How does an antibody hold a surface where basic, acidic and greasy side chains sit close together? Each charge on the target can reward an opposite charge or repel a like one, while the nonpolar and aromatic patches between them favor snug, water-excluding contact. A binder has to satisfy both demands at once.

The target is Immunity protein 22 from Lachnospiraceae, and the binder is an antibody Fv made of a VH and a VL chain. Nothing here is measured: the structures are modelled, and each change is judged by how a structure prediction model rates the resulting interface.

Target sequence: MADKNGTRISYVEEDYLSLWLCKTESEEVLYQYVEKDYKVDDCEEIKFQLGRDFNIYWYDEDFFEASFSDSLKGWDLLEGHSYIENLLPILKEKYQDVINDTYNGVIIFYNFKYDGNVMEIKNDKYGYFRFIGSFEYQY

Starting design, VH and VL: VH: EVQLVQSGAEVKKPGSSVKVSCKASGYTFDSSFINWVRQAPGQGLEWMGEILASFGIEFYAQKFQGRVTITADKSTSTAYMELSSLRSEDTAVYYCARDLIERVVFQGLDYWGQGTTVTVSS VL: DIQMTQSPSSLSASVGDRVTITCRISENIYDYFAWYQQKPGKAPKLLIYAADNLEDGVPSRFSGSGSGTDFTLTISSLQPEDFATYYCQHHLYSRLTFGQGTKLEIK

Predicted structure:
């Protein structure tokens, strides 16, 4: 729900990106998890399922990337996301045992520094989602 | 009531395969991971892998990668673990266990099957 | 590679004693951590989940503590039925790993 103090936590932070890896049944399911559903009236506090699971109230839809692949795996899955390429040396140094063939999807929020306590979600409707980290990036 | 009922004991020759079943009842099978854990005689617990029943999303321990296949059949609420290229070291009790998903708090393995003894001997 | 060390490997104690079992992990796993009890010939039983939450039906003499890298199971007053083997387990990043186990024996 809300933060322990009842205040909404904002993760907006210029020059940071937050990276998730996931395994989902399809591209459609991945986008259903992350995209905002504006059909929900003003009474709904969080409009996207990733936000409900990770306690994230908002992200900038103009600074968001996601991808899904039936064929690309491991490091190849991350390649082609613009600013992630600059982070690959750091990722390979610290996350070598994590980035593997298990995942088929990527979610990136730019100008965003997630530092919440939820690190992974096992969701029976959407699949598996893992927060990898928040990283300073240069464009 | 939640139950996980496993198939019966097996005696196998080296080089063969074994497939153990785990039938779930008393809860919604699709809303869980089914885990496989083995225990060799006099030894500790060893996690082998898990499957998300709703989507068939699988994760395997590195040690068993390439030898173990975990599957699920939603229509019968049954999970399966198949271990190939059996060796004498694979002699163990094989357990299935439920990890009921909660979005914020991950739970442990709260319900376990009775275990299936697999003996590998020539 | 995440390293997990459960200690001690065995422990002798008397009814009424307070016992403590520890697990140390080489990386921060937050509270993605559980404790299990196993008696001979039986499947393991979940005692503590998310580091310090008591599973339903587990006696209040059992408690878990810790976060990050250091975790402790405490039995405040040992009962005859508590003589068993205890396992710690972490389950972050789609991997579950059990500790080596602690055999708790009657003195």
């Amino acid at each position: 729900m809300a933060d322990k103090n009842g205040t909404r936590i904002s993760y907006v932070e210029e020059d940071y990106l937050s990276l998730w890896l996931c395994k989902t049944e399809s591209e459609e399911v991945l986008y259903q998890y992350v995209e905002k559903d504006y059909k929900v009236d003003d009474c709904e506090e969080i409009k996207f399922q990733l936000g409900r699971d990770f306690n994230i109230y908002w992200y900038d839809e103009d600074f968001f990337e996601a991808s899904f692949s039936d064929s690309l795996k491991g490091w190849d899955l991350l390649e082609g996301h613009s600013y992630i390429e600059n982070l690959l040396p750091i990722l390979k140094e610290k996350y070598q045992d994590v980035i593997n063939d298990t995942y088929n999807g990527v979610i990136i929020f730019y100008n965003f520094k997630y530092d919440g306590n939820v690190m992974e979600i096992k969701n029976d409707k959407y699949g598996y989602f893992r927060f990898i980290g928040s990283f300073e990036y240069q464009y | 009531e939640v139950q996980l009922v496993q198939s019966g004991a097996e005696v196998k020759k080296p080089g063969s395969s074994v497939k153990v079943s785990c039938k779930a009842s008393g809860y919604t099978f699709d809303s869980s991971f089914i885990n496989w854990v083995r225990q060799a005689p006099g030894q500790g617990l060893e996690w082998m892998g898990e499957i998300l029943a709703s989507f068939g999303i699988e994760f395997y321990a590195q040690k068993f990668q390439g030898r173990v296949t975990i599957t699920a059949d939603k229509s019968t609420s049954t999970a399966y673990m198949e271990l190939s290229s059996l060796r004498s070291e694979d002699t163990a009790v094989y357990y299935c266990a439920r990890d009921l998903i909660e979005r914020v708090v991950f739970q442990g393995l709260d319900y376990w099957g009775q275990g299936t003894t697999v003996t590998v001997s020539s | 590679d995440i390293q997990m060390t459960q200690s001690p490997s065995s422990l002798s104690a008397s009814v009424g004693d307070r016992v403590t079992i520890t697990c140390r992990i080489s990386e921060n796993i937050y509270d993605y951590f559980a404790w299990y009890q196993q008696k001979p010939g039986k499947a393991p039983k979940l005692l503590i989940y998310a580091a310090d939450n008591l599973e339903d039906g587990v006696p209040s003499r059992f408690s878990g503590s810790g976060s990050g890298t250091d975790f402790t199971l405490t039995i405040s007053s040992l009962q005859p039925e508590d003589f068993a083997t205890y396992y710690c387990q972490h389950h972050l990043y789609s991997r579950l790993t059990f500790g080596q186990g602690t055999k708790l024996e009657i003195k």

What does the starting design offer this site? Residues are numbered sequentially along each chain, not by an antibody scheme. In the model, VH supplies E50 and D99, which form salt bridges with the target's K122, and R103, which pairs with the target's D53. VH F55, I57 and F59 add nonpolar contact, with I57 and F59 reaching the target's strands. VL sits over the target's M119, E120 and R130.

## Trial 1: VH I57V + VL L92D

What if a CDR-H2 side chain is trimmed while a CDR-L3 side chain becomes acidic? I57 rests against the target's K23 and G127, and L92 against the target's M119. Together, the two substitutions are predicted to make the design bind more tightly, and both are carried forward. The pose shifts: V57 now meets the target's K23 and Y128, while D92 only grazes R130. VH F55 gains a backbone H-bond to K23, though VH D99 loses its salt bridge with K122. A smaller side chain at 57 may let CDR-H2 settle closer, but this trial cannot divide the credit between the two substitutions.

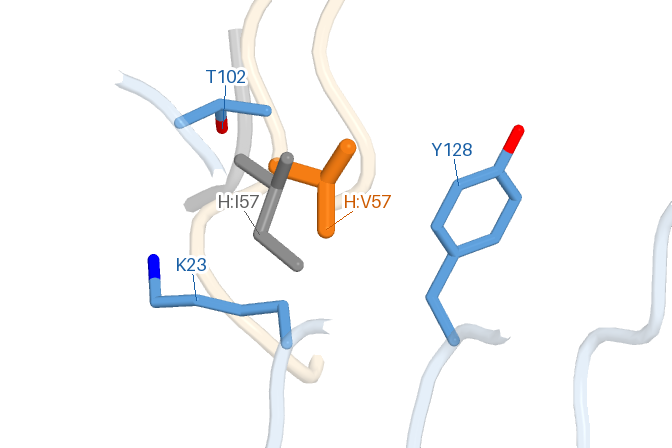
VH I57V in close-up, the old binder laid onto the new pose, with the old side chain gray, the new one orange and the target's K23, T102 and Y128 blue. The close-ups each come from a single predicted structure, whose polar contacts are dashed; the text counts only contacts that most of the models share.

## Trial 2: VH V57I

Does position 57 care about a single extra carbon? In the best design so far, V57 touches the target's K23 and Y128, and this substitution restores the isoleucine while leaving VL D92 in place. The change is computed to be unfavorable, so V57 stays. I57 actually reaches one more target residue, T102, but its neighbors give ground: VH F55 loses D124, VH F59 loses T102, and VL Y30 loses its H-bond to the backbone of F131. The added bulk probably crowds the surrounding contacts. Valine therefore seems to account for at least part of the gain in trial 1.

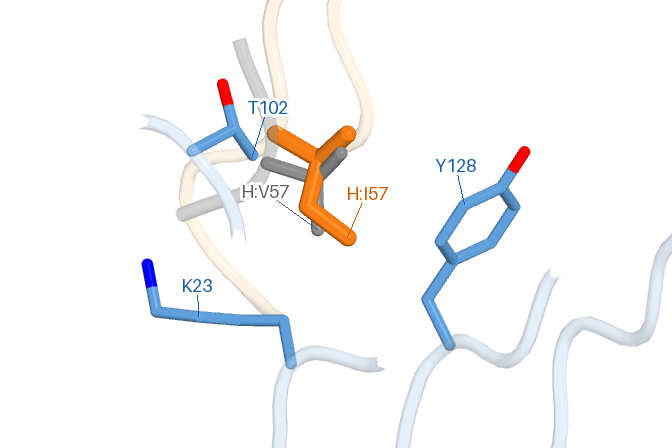
VH V57I in close-up, with the target's K23, T102 and Y128.

## Trial 3: VH F55G

How much does the aromatic ring in CDR-H2 matter? F55 lies against the target's D124 and G127, and its backbone H-bonds to K23. With glycine there instead, the design is predicted to bind more weakly, and F55 is kept. G55 makes no lasting contact with the target, even through its backbone, and VH F59 also loses its contact with N100. The likely reason is simple: glycine has no side chain to replace the ring's nonpolar surface.

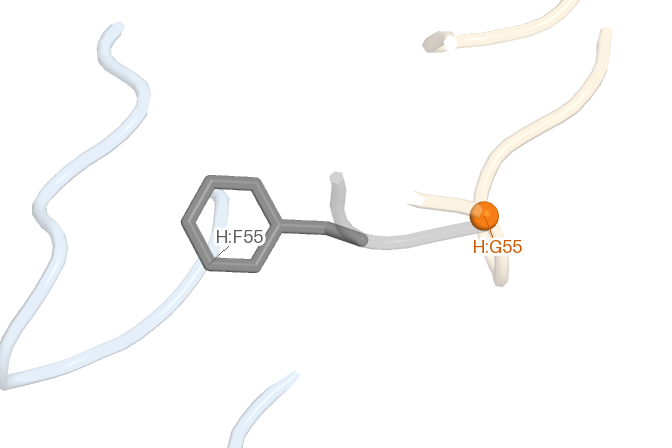
VH F55G in close-up, the old binder laid onto the new pose, with no target residue close enough to be drawn.

## Trial 4: VH R103F

Can a ring stand in for a charge in CDR-H3? R103 forms a salt bridge with the target's D53, and phenylalanine cannot. The substitution is computed to be neither favorable nor unfavorable, and the best design so far keeps R103. F103 finds no lasting contact of its own, so a salt bridge disappears at no visible cost. Perhaps this pairing, near the edge of what the model scores, contributes little; the contacts alone do not settle it.

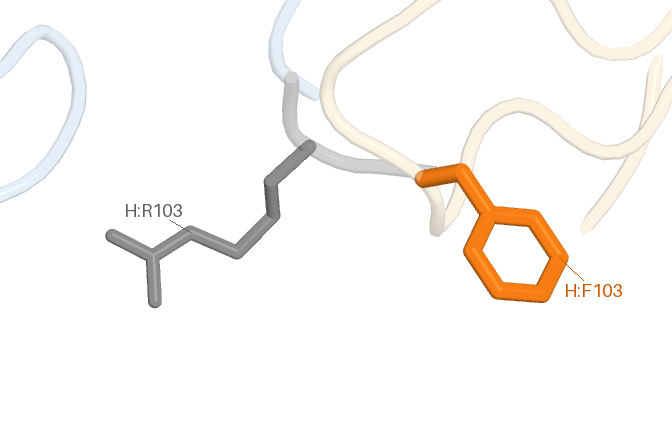
VH R103F in close-up, the old binder laid onto the new pose, with no target residue close enough to be drawn.

## Trial 5: VL Y32Q

What if a CDR-L1 tyrosine gives way to a smaller polar side chain? Y32 makes only glancing contact with the target's M119 and E120. The predicted binding is essentially unchanged, and Y32 remains. Q32 sits more firmly against M119, and VL E27 gains a salt bridge with the target's K94, but VH D99 now lies near E120, another acid. These effects may roughly cancel.

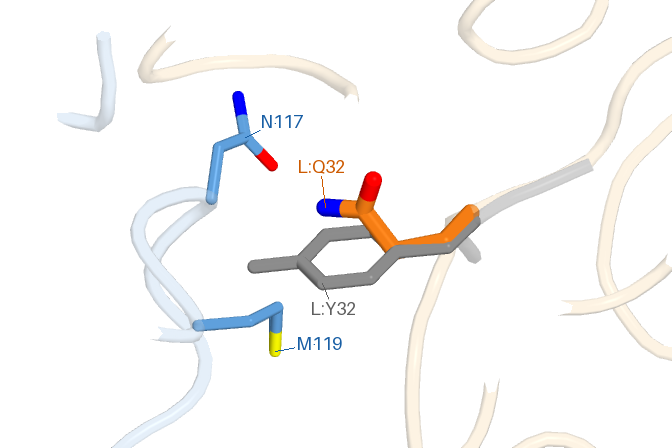
VL Y32Q in close-up, the old binder laid onto the new pose, with the target's N117 and M119.

## Trial 6: VH F33M

Does CDR-H1 need an aromatic residue at position 33, or just a nonpolar one? F33 rests against the target's Y128. Methionine is computed to do about as well, so the substitution is not carried forward. M33 meets the same tyrosine. Both side chains are large and nonpolar, which plausibly explains why the model hardly distinguishes them.

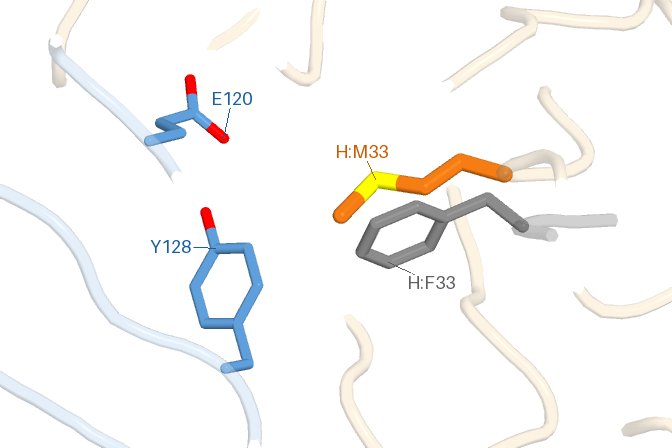
VH F33M in close-up, with the target's E120 and Y128.

## Trial 7: VH L100D

What does a new negative charge do in CDR-H3, where the old side chain touches nothing? L100 has no lasting contact with the target. No real change in binding is predicted, and L100 stays. D100 makes no lasting contact either. VL Y30 loses its H-bond to the backbone of the target's F131, yet that loss does not show in the outcome. A side chain that stays clear of the target has little to gain or lose there.

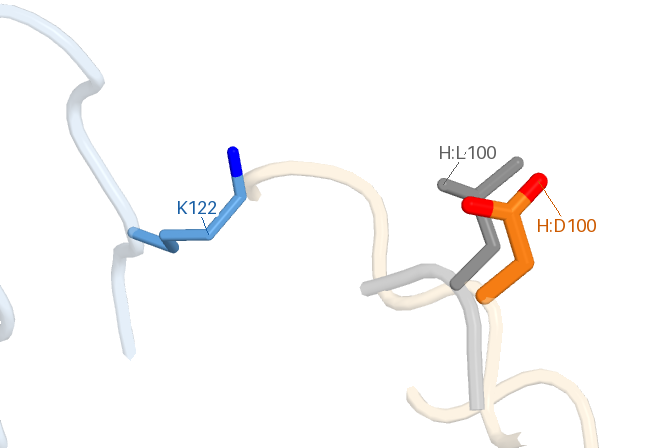
VH L100D in close-up, with the target's K122.

## Trial 8: VH V57T

If size matters at position 57, does polarity matter too? Threonine is close to valine in size but carries a hydroxyl group, and V57 sits against the target's K23 and Y128. This substitution is computed to be strongly unfavorable, and V57 stays. The model no longer settles on a trustworthy placement of the binder, so there are no new contacts to interpret. One inference is that a polar group is poorly suited to this mostly nonpolar contact.

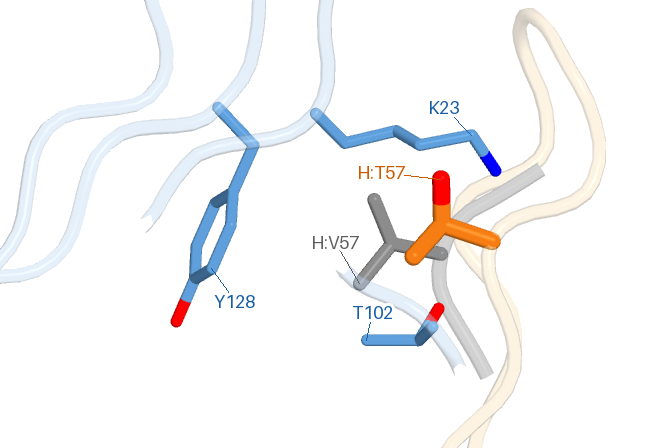
VH V57T in close-up, the variant laid onto the earlier design's pose, with the target's K23, T102 and Y128.

## Trial 9: VL Y32I

Does CDR-L1 fare differently if Y32 becomes purely nonpolar? The tyrosine only brushes the target's M119 and E120. Isoleucine leaves the predicted binding about where it was, and Y32 is retained. I32 makes no lasting contact with the target. As with glutamine in trial 5, little seems to depend on this side chain, probably because the tyrosine's own contact is so slight.

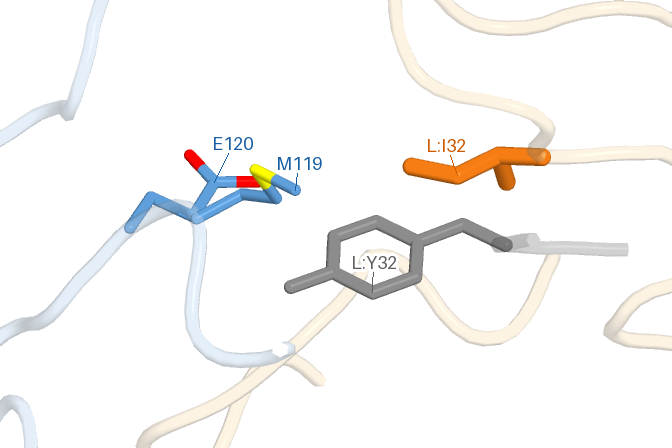
VL Y32I in close-up, with the target's M119 and E120.

## Trial 10: VH S32Y

Can a residue that does not touch the target still matter? S32, in CDR-H1, has no lasting contact with it, and this substitution puts a large aromatic side chain there. The variant is predicted to bind more tightly, and Y32 joins the best design so far. Y32 does not touch the target either. The change appears elsewhere, where VH R103 gains a backbone-to-backbone H-bond with K122. The tyrosine may help support the neighboring loops, but the contacts do not show how.

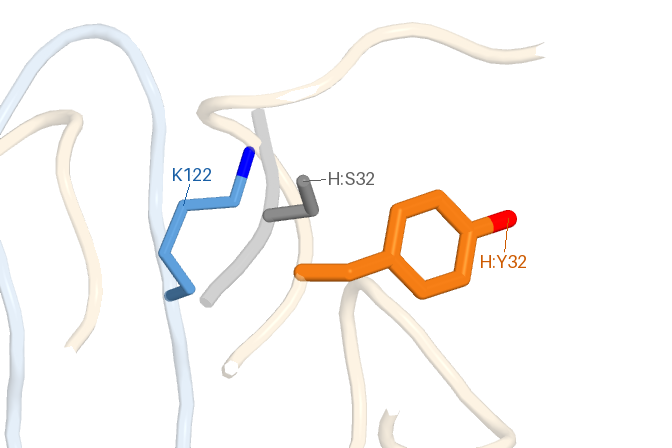
VH S32Y in close-up, with the target's K122.

## Trial 11: VH I101D

What if a nonpolar CDR-H3 residue near a lysine becomes an acid? I101 makes no lasting contact with the target in the best design so far. Aspartate here is computed to be favorable, and D101 is carried forward. Its backbone H-bonds to the target's K122, VH F33 now also rests against K122, and VH R103 reaches I121. A negative charge suits a lysine-bearing surface, though the H-bond comes from the backbone, so charge attraction is only a plausible part of the reason.

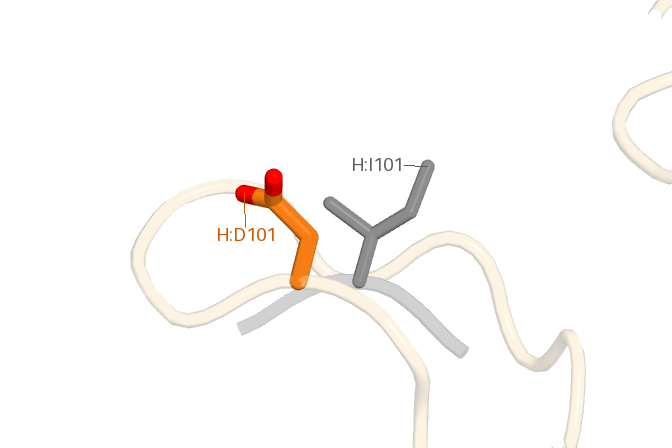
VH I101D in close-up, with no target residue close enough to be drawn.

## Trial 12: VL Y93D

Would an acid serve as well as an aromatic ring in CDR-L3? Y93 lies against the target's Y95 and V98. The swap is predicted to make no clear difference, and Y93 stays. D93 keeps V98 but loses Y95. Basic residues nearby, K94 and R130, might offset the lost nonpolar contact, but no salt bridge appears to confirm it.

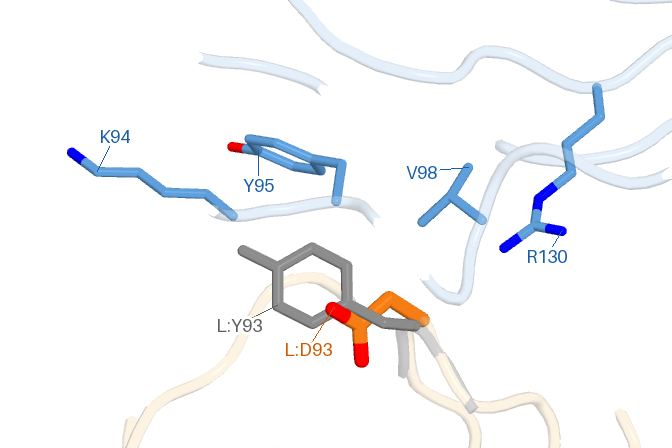
VL Y93D in close-up, with the target's K94, Y95, V98 and R130.

## Trial 13: VH R103Y

Can tyrosine replace the arginine that now has more partners? R103 forms a salt bridge with the target's D53, rests against I121 and shares a backbone-to-backbone H-bond with K122. Computed binding holds level, and R103 is kept. Y103 replaces the salt bridge with an H-bond to D53 and retains the other two interactions. Tyrosine is both polar and aromatic, which probably lets it cover the same ground.

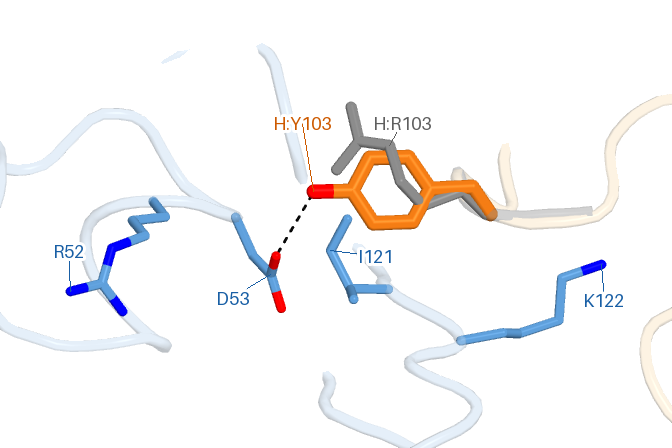
VH R103Y in close-up, with the target's R52, D53, I121 and K122.

## Trial 14: VL E27R

What if the charge at a CDR-L1 position is reversed? E27 just reaches the target's K94, and arginine would place two positive charges near each other. Even so, the model sees no meaningful change, and E27 remains. R27 also just reaches K94. The contact is probably too slight for the sign of the charge to count for much.

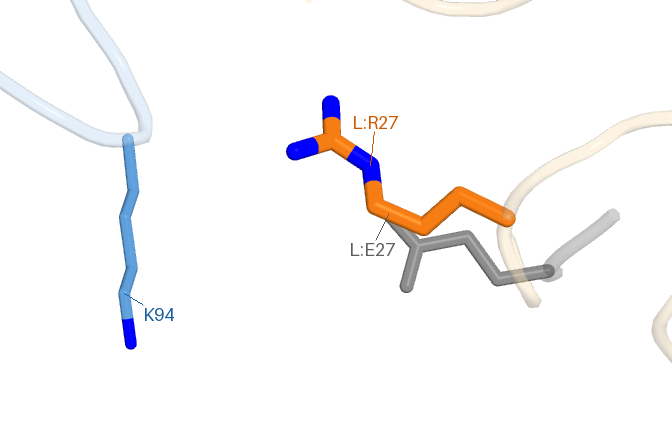
VL E27R in close-up, with the target's K94.

## Trial 15: VL Y30K + VL Y93D

Can two VL tyrosines be replaced at once? Y30, in CDR-L1, touches the target's M119 and H-bonds to R130 and to the backbone of F131; Y93 lies against Y95 and V98. The pair is predicted to bind about as tightly as the best design so far, and neither substitution is adopted. K30 keeps M119 and H-bonds to the backbone of D115 and G116 instead, while D93 keeps only V98. New H-bonds may make up for the lost ones, but Y30K is never tried alone.

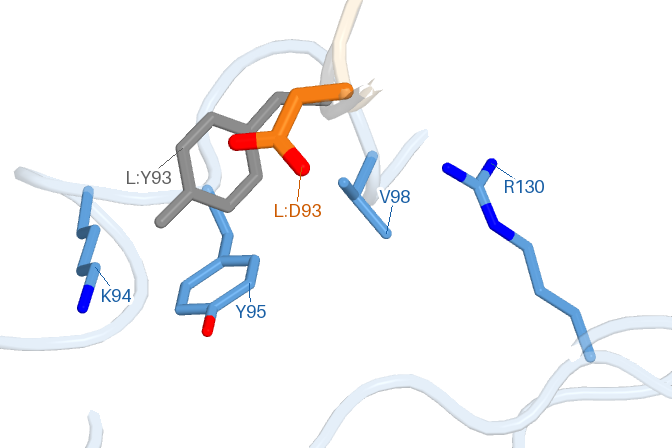
VL Y93D in close-up, with the target's K94, Y95, V98 and R130.

## The design that remains

Which design leads after the last trial? It is the one from trial 11, carrying VH S32Y, I57V and I101D with VL L92D, and it is predicted to bind far more tightly than the start.

Final design, VH and VL: VH: EVQLVQSGAEVKKPGSSVKVSCKASGYTFDSYFINWVRQAPGQGLEWMGEILASFGVEFYAQKFQGRVTITADKSTSTAYMELSSLRSEDTAVYYCARDLDERVVFQGLDYWGQGTTVTVSS VL: DIQMTQSPSSLSASVGDRVTITCRISENIYDYFAWYQQKPGKAPKLLIYAADNLEDGVPSRFSGSGSGTDFTLTISSLQPEDFATYYCQHHDYSRLTFGQGTKLEIK

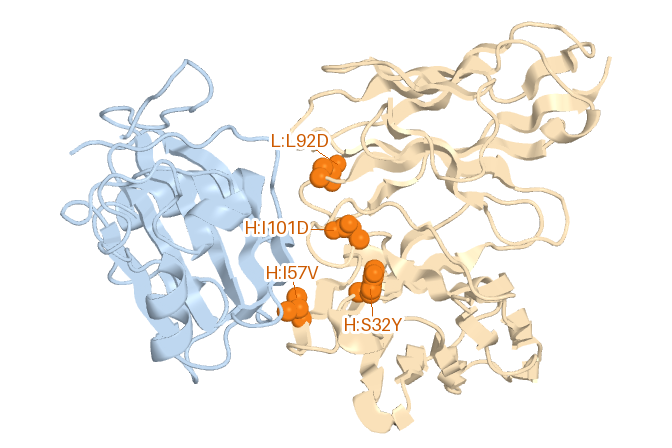
The whole final complex, with the target pale blue, the binder pale orange and the side chains that differ from the start shown as orange spheres.

## What this target wants from a binder

Where do the predictions place the weight? Mostly on VH. Position 57 favors a compact, nonpolar side chain against the target's K23 and Y128: valine does better than bulkier isoleucine and far better than polar threonine. Position 55 favors phenylalanine over glycine, which gives up all contact. Position 33 accepts either phenylalanine or methionine, so a large nonpolar side chain seems to be enough.

Which other changes help? Tyrosine at VH 32 and aspartate at VH 101 are both favored, the first without touching the target and the second beside K122. Aspartate at VL 92 is less certain, because it arrives together with VH I57V and is never tested alone.

Where is there freedom? VH 103 tolerates arginine, phenylalanine or tyrosine, and VH 100, VL 27, VL 32 and VL 93 also accept the changes tried. VL 30 accepts lysine, at least alongside VL Y93D. What the predictions advise against is clearest in CDR-H2: extra bulk or polarity at 57, and the loss of the aromatic side chain at 55.